# A minibinder against a TfoX N-terminal domain

The surface this binder covers lies along the target's first helix and the loop after it, and extends to residues near the C-terminus. It mixes nonpolar side chains with polar and charged ones. The target is a TfoX N-terminal domain-containing protein from Pacificibacter, and the binder is an 81-residue helical minibinder.

Target sequence: MKASDKIFTALAMSHKGVDVTQKGKSSVFDHAGNAFAKLGDNRSGFLKLGVSQHAAFVELCAAGAVVAEQQDGWTYLQLNSIDVALLADYIGAAYRSVAPKTRLSF

Starting binder sequence: SEEDEKAVEGGLKLFRSVAIEQNLSAYQWSLAGGIFLKNFLAAYKANKANPKETLEQLLQEARRELLELIKRIREEEAAAQ

Predicted complex (target, then binder):
Amino acid sequence: MKASDKIFTALAMSHKGVDVTQKGKSSVFDHAGNAFAKLGDNRSGFLKLGVSQHAAFVELCAAGAVVAEQQDGWTYLQLNSIDVALLADYIGAAYRSVAPKTRLSF
Amino acid sequence: SEEDEKAVEGGLKLFRSVAIEQNLSAYQWSLAGGIFLKNFLAAYKANKANPKETLEQLLQEARRELLELIKRIREEEAAAQ
């Protein structure tokens, strides 16, 4: 099952304390004002993975996803190249990168 | 597919609604959310392969199972006290 804009939105919004802001055709998802995910146009997604960015890039490439590393710990994702379960894992990782850390580490 | 999107969206909206209603801690929310999504997607795929229920029926069952999962998580936390 490959991801879509609707699935990306639902996954991002499923986490505690998430707000969404519309900027044109783009959606920015934040926790307490800290952006962790963005939904762009043309089936594009962006995740704030921080220090985990390179490890995530390697794993996503190995899974066959169309991805690119960005500056400042952002990772680009082509949504229709990613399985829903895998996207859920990395949206979760992005959320944890901006949330209070000690009680969300598992 | 559009059908799959509606199912996933419905399941995750259900999860968020229950998590708010149950006032889950950050720990409980993250743990329950991961387990719930895995279980719901498995149930959805099984029903799609051998249809026995509507999406509404699947979501009603999923809500009941989620409440039981939350109860078990809380019982385990209390026992670890």

All structures and effects of sequence changes described here are computed predictions, not measurements. Each design makes substitutions in the binder and is compared with the running best, initially the starting sequence.

## 1. Y27F and L41Q

Both substitutions fall in binder helix 2, where Tyr27 rests against target Phe106 and Leu41 grazes target Met1. The variant's predicted affinity decreases sharply, and the starting design stays.

No reliable binding arrangement emerges. Removing a hydroxyl or making a nonpolar position polar could be responsible, and the pairing does not separate them.

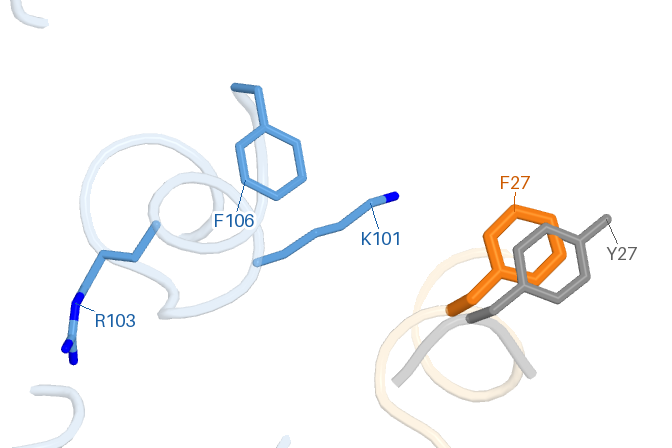
Y27F near target Lys101, Arg103 and Phe106, with the old side chain gray, the new one orange and target residues blue. The close-ups each come from a single predicted structure, whose polar contacts are dashed; the text goes by what most predictions agree on, which may be fewer bonds.

## 2. E5Y and W29D

Glu5 in binder helix 1 hydrogen-bonds to target Ser4 and touches target Ile7. Trp29 in binder helix 2 hydrogen-bonds to the target's Ser14 backbone and lies against its His15 and Lys16. Predicted affinity is much lower than for the running best, so neither substitution is kept.

The binder shifts, with its Tyr5 against target Lys6 and Ile7 and its Asp29 touching only target Lys16. Both hydrogen bonds disappear, a plausible cause. Aspartate has neither tryptophan's broad ring nor its NH donor.

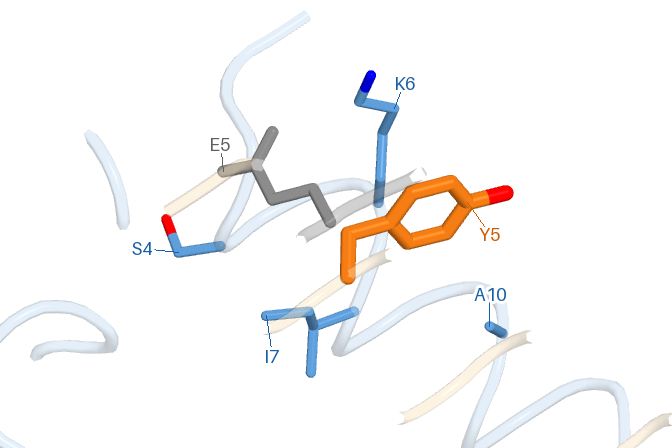
E5Y with target Ser4, Lys6, Ile7 and Ala10.

## 3. L12E and S25W

Leu12 in binder helix 1 sits against target Ala10, Leu11 and Ser14, while Ser25 in a binder loop brushes target Lys16. This form is predicted to perform far worse than the running best and is set aside.

The binder cannot be placed with confidence, so contacts cannot tell us whether the new charge or the bulky loop residue is at fault.

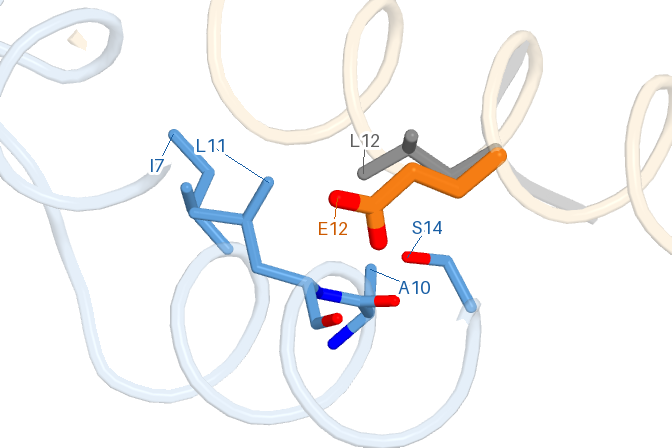
L12E laid onto the earlier design's pose, with target Ile7, Ala10, Leu11 and Ser14.

## 4. R16S and S25D

Arg16 in binder helix 1 hydrogen-bonds to the backbone of target Met13, and binder Ser25 lightly touches target Lys16. With these substitutions introduced, predicted affinity rises, and this becomes the running best.

Binder Ser16 only grazes target Ser14, but binder Asp25 and Glu77 each gain a salt bridge to target Arg103. The charge pairing may outweigh the lost hydrogen bond, although neither substitution is tested alone.

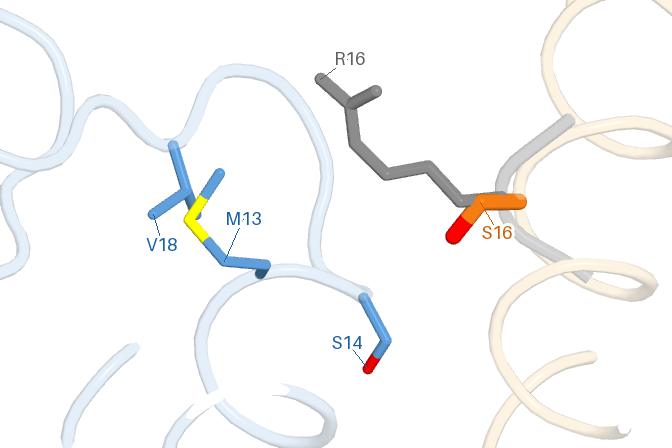
R16S with target Met13, Ser14 and Val18.

## 5. D25M and Y44Q

Binder Asp25 pairs with target Arg103, and Tyr44 in binder helix 2 lies against target Met1. Relative to the running best, this variant is expected to bind far worse and is dropped.

No dependable complex is modelled. Methionine cannot form a salt bridge and glutamine offers less packing surface than tyrosine, so either loss may matter.

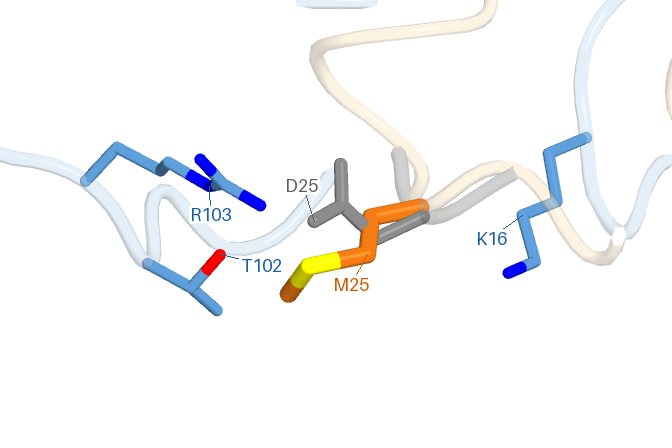
D25M superimposed on the earlier design's pose, with target Lys16, Thr102 and Arg103.

## 6. E5M and W29Q

Binder Glu5 hydrogen-bonds to target Ser4, and binder Trp29 to the target's Ser14 backbone. As a result of these substitutions, computed affinity decreases greatly, and the running best stands.

The binder's placement becomes uncertain. Methionine likely gives up the first bond, and glutamine, though still a donor, lacks the ring that covered target His15 and Lys16.

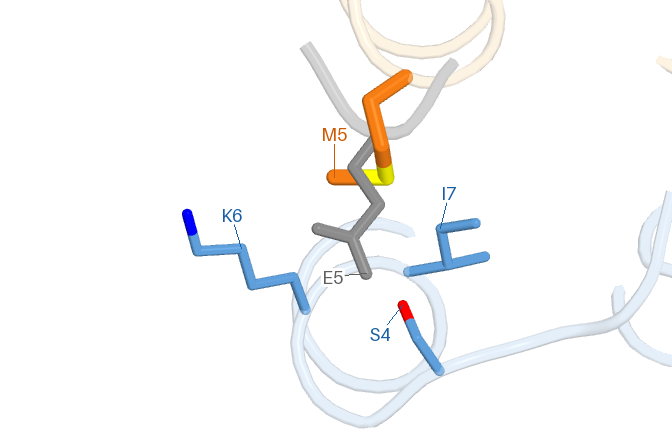
E5M with target Ser4, Lys6 and Ile7.

## 7. V8F and L24E

Val8 in binder helix 1 touches target Met1 and Ile7. Leu24 in the binder loop hydrogen-bonds through its backbone to target Lys16. The variant's predicted affinity decreases steeply, and it is discarded.

Binder Phe8 additionally reaches target Leu11 and Val84, but the binder shifts, and its positions 5 and 24 lose their hydrogen bonds. The large ring may displace helix 1, so that new contacts come at the expense of existing ones.

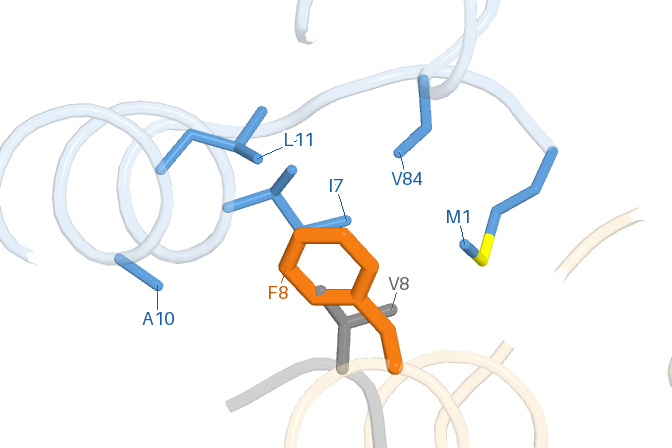
V8F with target Met1, Ile7, Ala10, Leu11 and Val84.

## 8. W29E and E77Y

Binder Trp29 lies along target Ser14 to Lys16, and Glu77 in binder helix 3 pairs with target Arg103. Modelled affinity is far lower than for the running best, which stays.

No trustworthy arrangement results. The substitutions remove both an aromatic hydrogen-bond donor and a salt-bridging charge, and either could account for the decline.

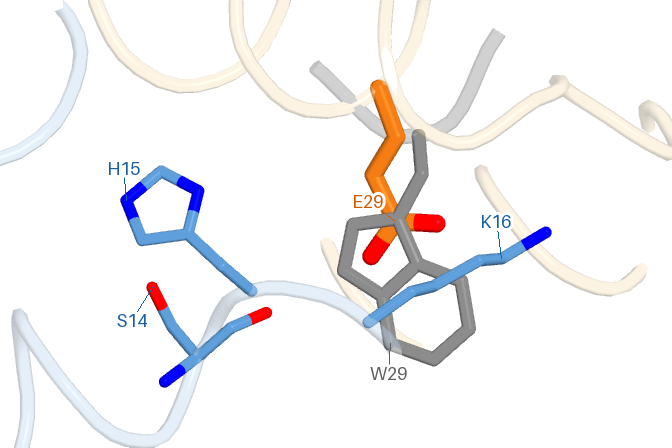
W29E with target Ser14, His15 and Lys16.

## 9. D4E and L41E

In the running best, Asp4 of helix 1 and Leu41 of helix 2 both touch target Met1. The new form is predicted to perform much worse and is not kept.

Its position on the target is unresolved. A carboxylate replacing leucine probably suits a neighbouring methionine poorly, though the longer acid at binder position 4 may contribute.

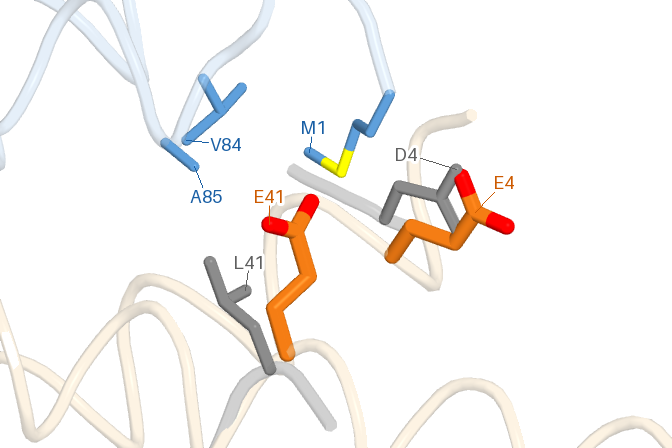
L41E and D4E with target Met1, Val84 and Ala85.

## 10. L12T and L24D

Binder Leu12 touches target Ala10, Leu11 and Ser14, and the backbone of binder Leu24 bonds to target Lys16. With both replaced, predicted affinity holds about steady, and the running best is unchanged.

Binder Thr12 keeps the same neighbours, while binder Asp24 makes no lasting contact. The binder shifts and loses its Asp25 salt bridge, but its Gln22 backbone now bonds to target Lys16, which may compensate.

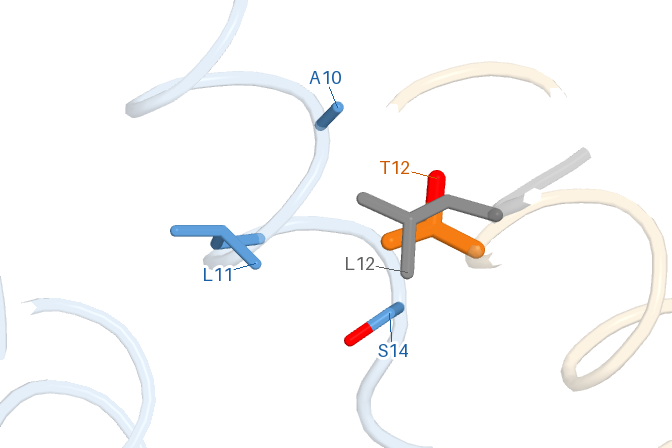
L12T with target Ala10, Leu11 and Ser14.

## 11. E5Q and V8Y

Binder Glu5 bonds to target Ser4, and binder Val8 sits against target Met1 and Ile7. Relative to the running best, the variant is expected to bind far worse and is rejected.

No convincing complex forms. As with V8F, a ring may be too large here, although removing the charge of binder Glu5 could also matter.

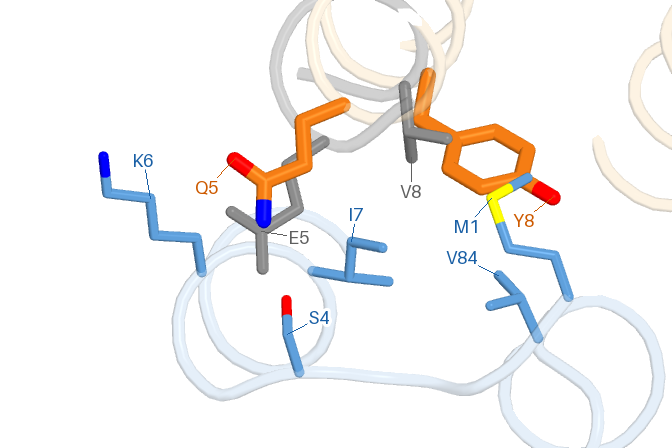
V8Y and E5Q with target Met1, Ser4, Lys6, Ile7 and Val84.

## 12. S16R and S30E

Binder Ser16 brushes target Ser14, and Ser30 in binder helix 2 scarcely reaches target Arg96. As a result of these substitutions, predicted affinity increases greatly, and both are carried forward.

Binder Arg16 regains its bond to the target's Met13 backbone. Binder Glu30 forms a salt bridge with the target's Arg96, hydrogen-bonds to its His15 and lies against its Tyr95 and Phe106. The longer side chains seem to reach partners that serine cannot, together outweighing the loss of the binder's Asp25 salt bridge.

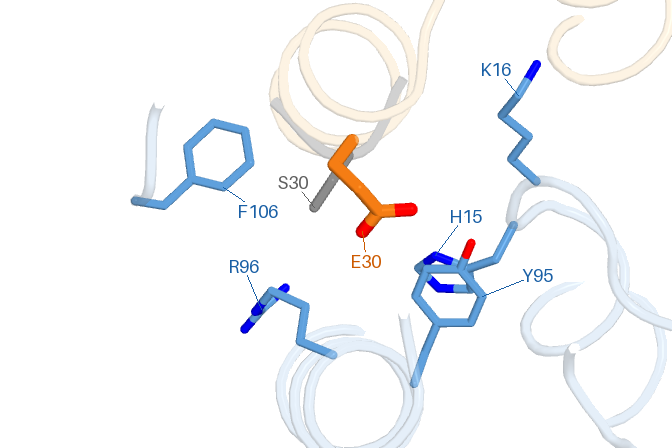
S30E with target His15, Lys16, Tyr95, Arg96 and Phe106.

## 13. L12F and Y27D

Binder Leu12 now touches target Ala10 and Leu11, and binder Tyr27 meets target Leu104. The variant's predicted affinity decreases sharply, so neither substitution stays.

Binder Asp27 hydrogen-bonds to target Thr102 and, along with binder Asp25, forms a salt bridge to target Arg103. However, binder Phe12 trades target Leu11 for target Ser14, and binder Arg16 loses its hydrogen bond. Disturbing helix 1 may cost more than the new polar contacts return.

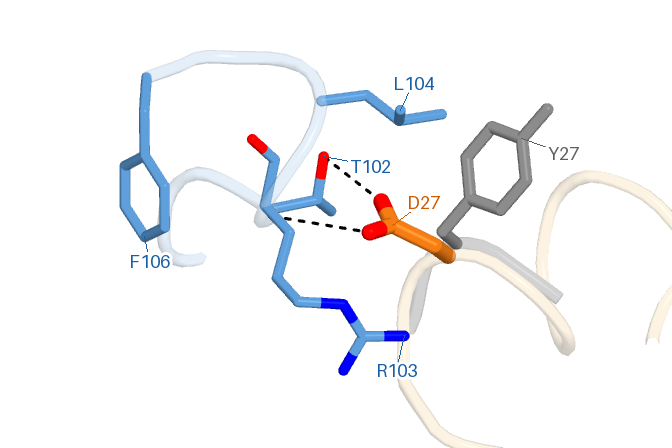
Y27D with target Thr102, Arg103, Leu104 and Phe106.

## 14. W29Y and E30H

Binder Trp29 bonds to the target's Ser14 backbone, and binder Glu30 engages target His15 and Arg96. Computed affinity is much lower than for the running best, and the pair is dropped.

The binding geometry is uncertain. Tyrosine holds its donor in a different place from tryptophan, and histidine lacks the negative charge to pair with arginine, so both sites probably suffer.

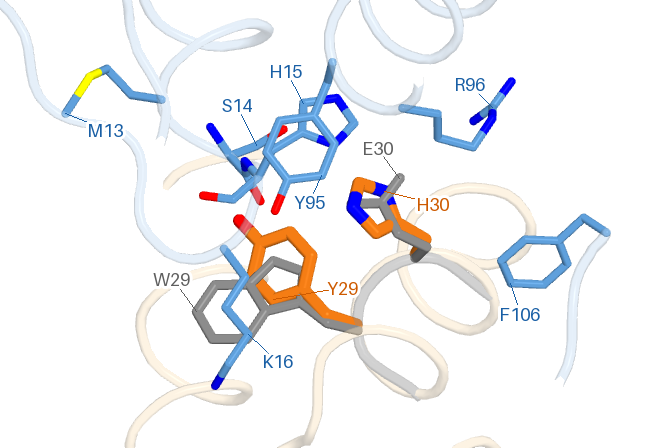
E30H and W29Y laid onto the earlier design's pose, with target residues including Ser14, His15, Lys16, Tyr95 and Arg96.

## 15. L12E and L41I

Binder Leu12 rests on target Ala10 and Leu11, while binder Leu41 skims target Val84 and Ala85. This form is predicted to perform on a par with the running best, which is retained.

Binder Glu12 touches target Ala10, Met13 and Ser14, and binder Ile41 remains peripheral. Glutamate is therefore tolerated here. That casts suspicion on S25W in design 3, although the rest of the binder has also changed since then.

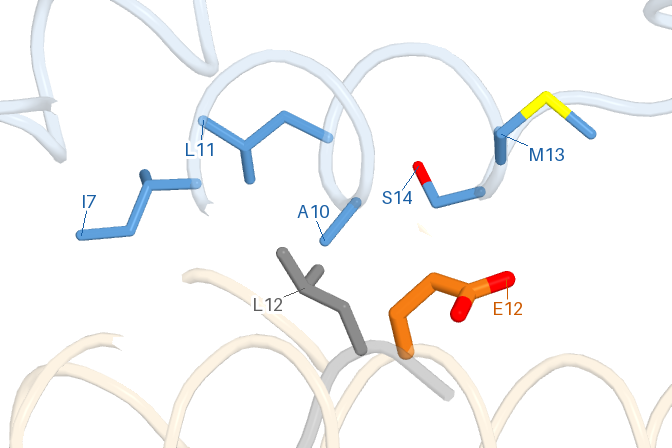
L12E with target Ile7, Ala10, Leu11, Met13 and Ser14.

## 16. L24S and L31A

Binder Leu24 bonds to target Lys16, and Leu31 in binder helix 2 lies against target Phe106. With these substitutions introduced, predicted affinity falls, and neither is kept.

Binder Ser24 preserves the hydrogen bond, which uses its backbone, but binder Ala31 has no consistent target contact. Lost nonpolar packing is the likelier explanation, though the loop substitution may contribute.

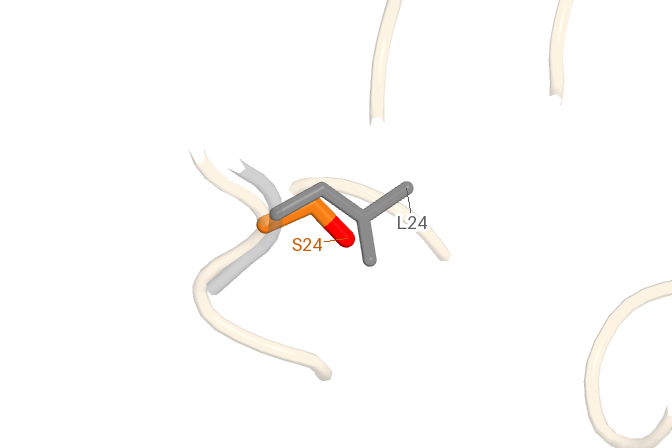
L24S, with no target residue near enough to be drawn.

## 17. V8I and Y27E

Binder Val8 touches target Met1 and Ile7, and binder Tyr27 touches target Leu104. The variant is expected to bind about the same as the running best and does not replace it.

Binder Ile8 keeps both neighbours and adds target Val84, while binder Glu27 meets target Thr102 and pairs with target Arg103. Position 8 seems to accept modest growth. Tolerance of an acid at 27 also suggests, without proving, that L12F hurt design 13.

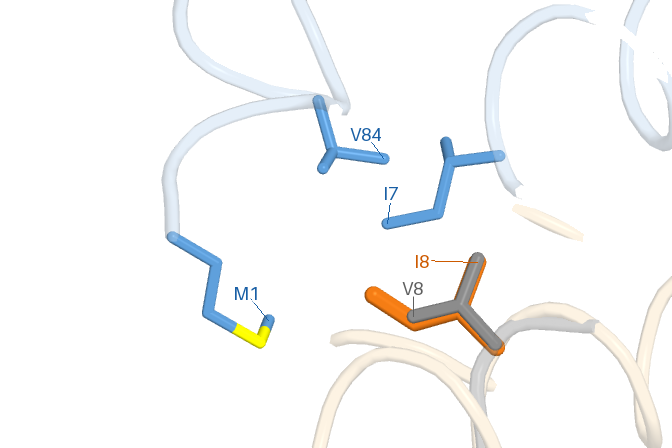
V8I with target Met1, Ile7 and Val84.

## 18. E9V and A26D

Glu9 in binder helix 1 lies against target Lys6, and Ala26 in binder helix 2 grazes target Lys16. As a result of these substitutions, predicted affinity increases, and this becomes the running best.

Binder Val9 touches target Lys6, Ile7 and Ala10, while binder Asp26 meets target Lys16 and Pro100. Wider nonpolar packing and an acid near a lysine could both help, though their shares are unknown.

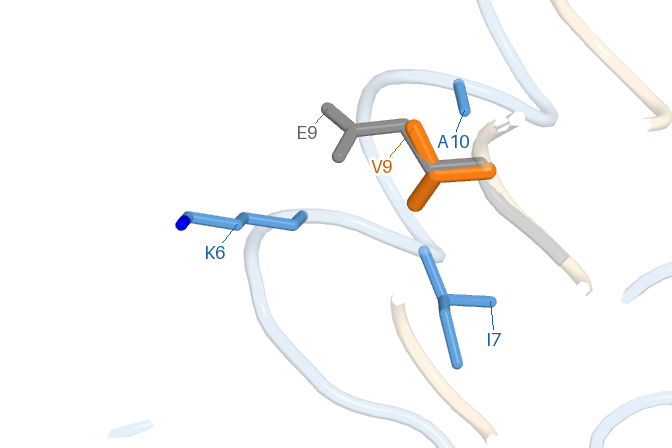
E9V with target Lys6, Ile7 and Ala10.

## The best design

Design 18 ranks highest and is predicted to bind far better than the start. It carries E9V, S25D, A26D and S30E, with binder position 16 back at arginine.

Final binder sequence: SEEDEKAVVGGLKLFRSVAIEQNLDDYQWELAGGIFLKNFLAAYKANKANPKETLEQLLQEARRELLELIKRIREEEAAAQ

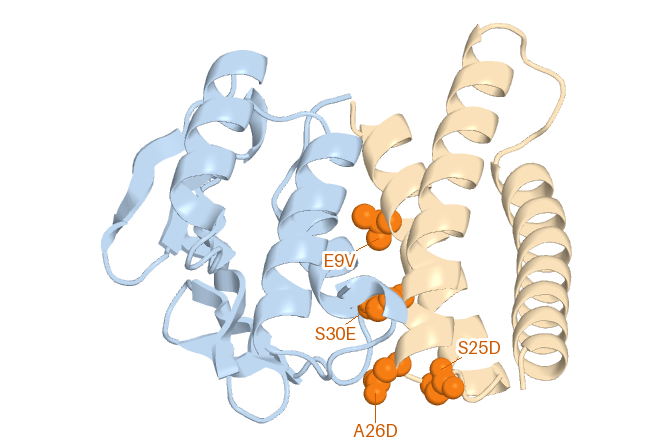
The whole final complex, with the target pale blue, the binder pale orange and side chains that differ from the start as orange spheres.

## What this target wants from a binder

Because substitutions come in pairs, preferences at single positions are inferences. Along the target's first helix, the predictions favor compact nonpolar binder residues: valine or isoleucine at 8 and valine at 9. Binder Glu5 and Arg16 flank them with hydrogen bonds to target Ser4 and the target's Met13 backbone. Binder position 12 can accept leucine, threonine or glutamate, depending on context.

At the target's Ser14 to Lys16 stretch, the predictions favor binder Trp29, since every design replacing it fares far worse. They also favor acids facing the target's basic residues: binder Glu30 near target His15 and Arg96, binder Asp26 beside target Lys16, and binder Asp25 and Glu77 toward target Arg103. Of these acids, only Glu77 forms a salt bridge in the final model. Binder Tyr27 and Leu31 cover target Leu104, and binder Asp4 and Tyr44 cover target Met1.

The predictions argue against aromatic rings at binder positions 8 and 12, bulky nonpolar residues at 25, shortening 31, and polar residues at 41. They favor keeping the existing hydrogen bonds and packing over adding contacts that disturb them.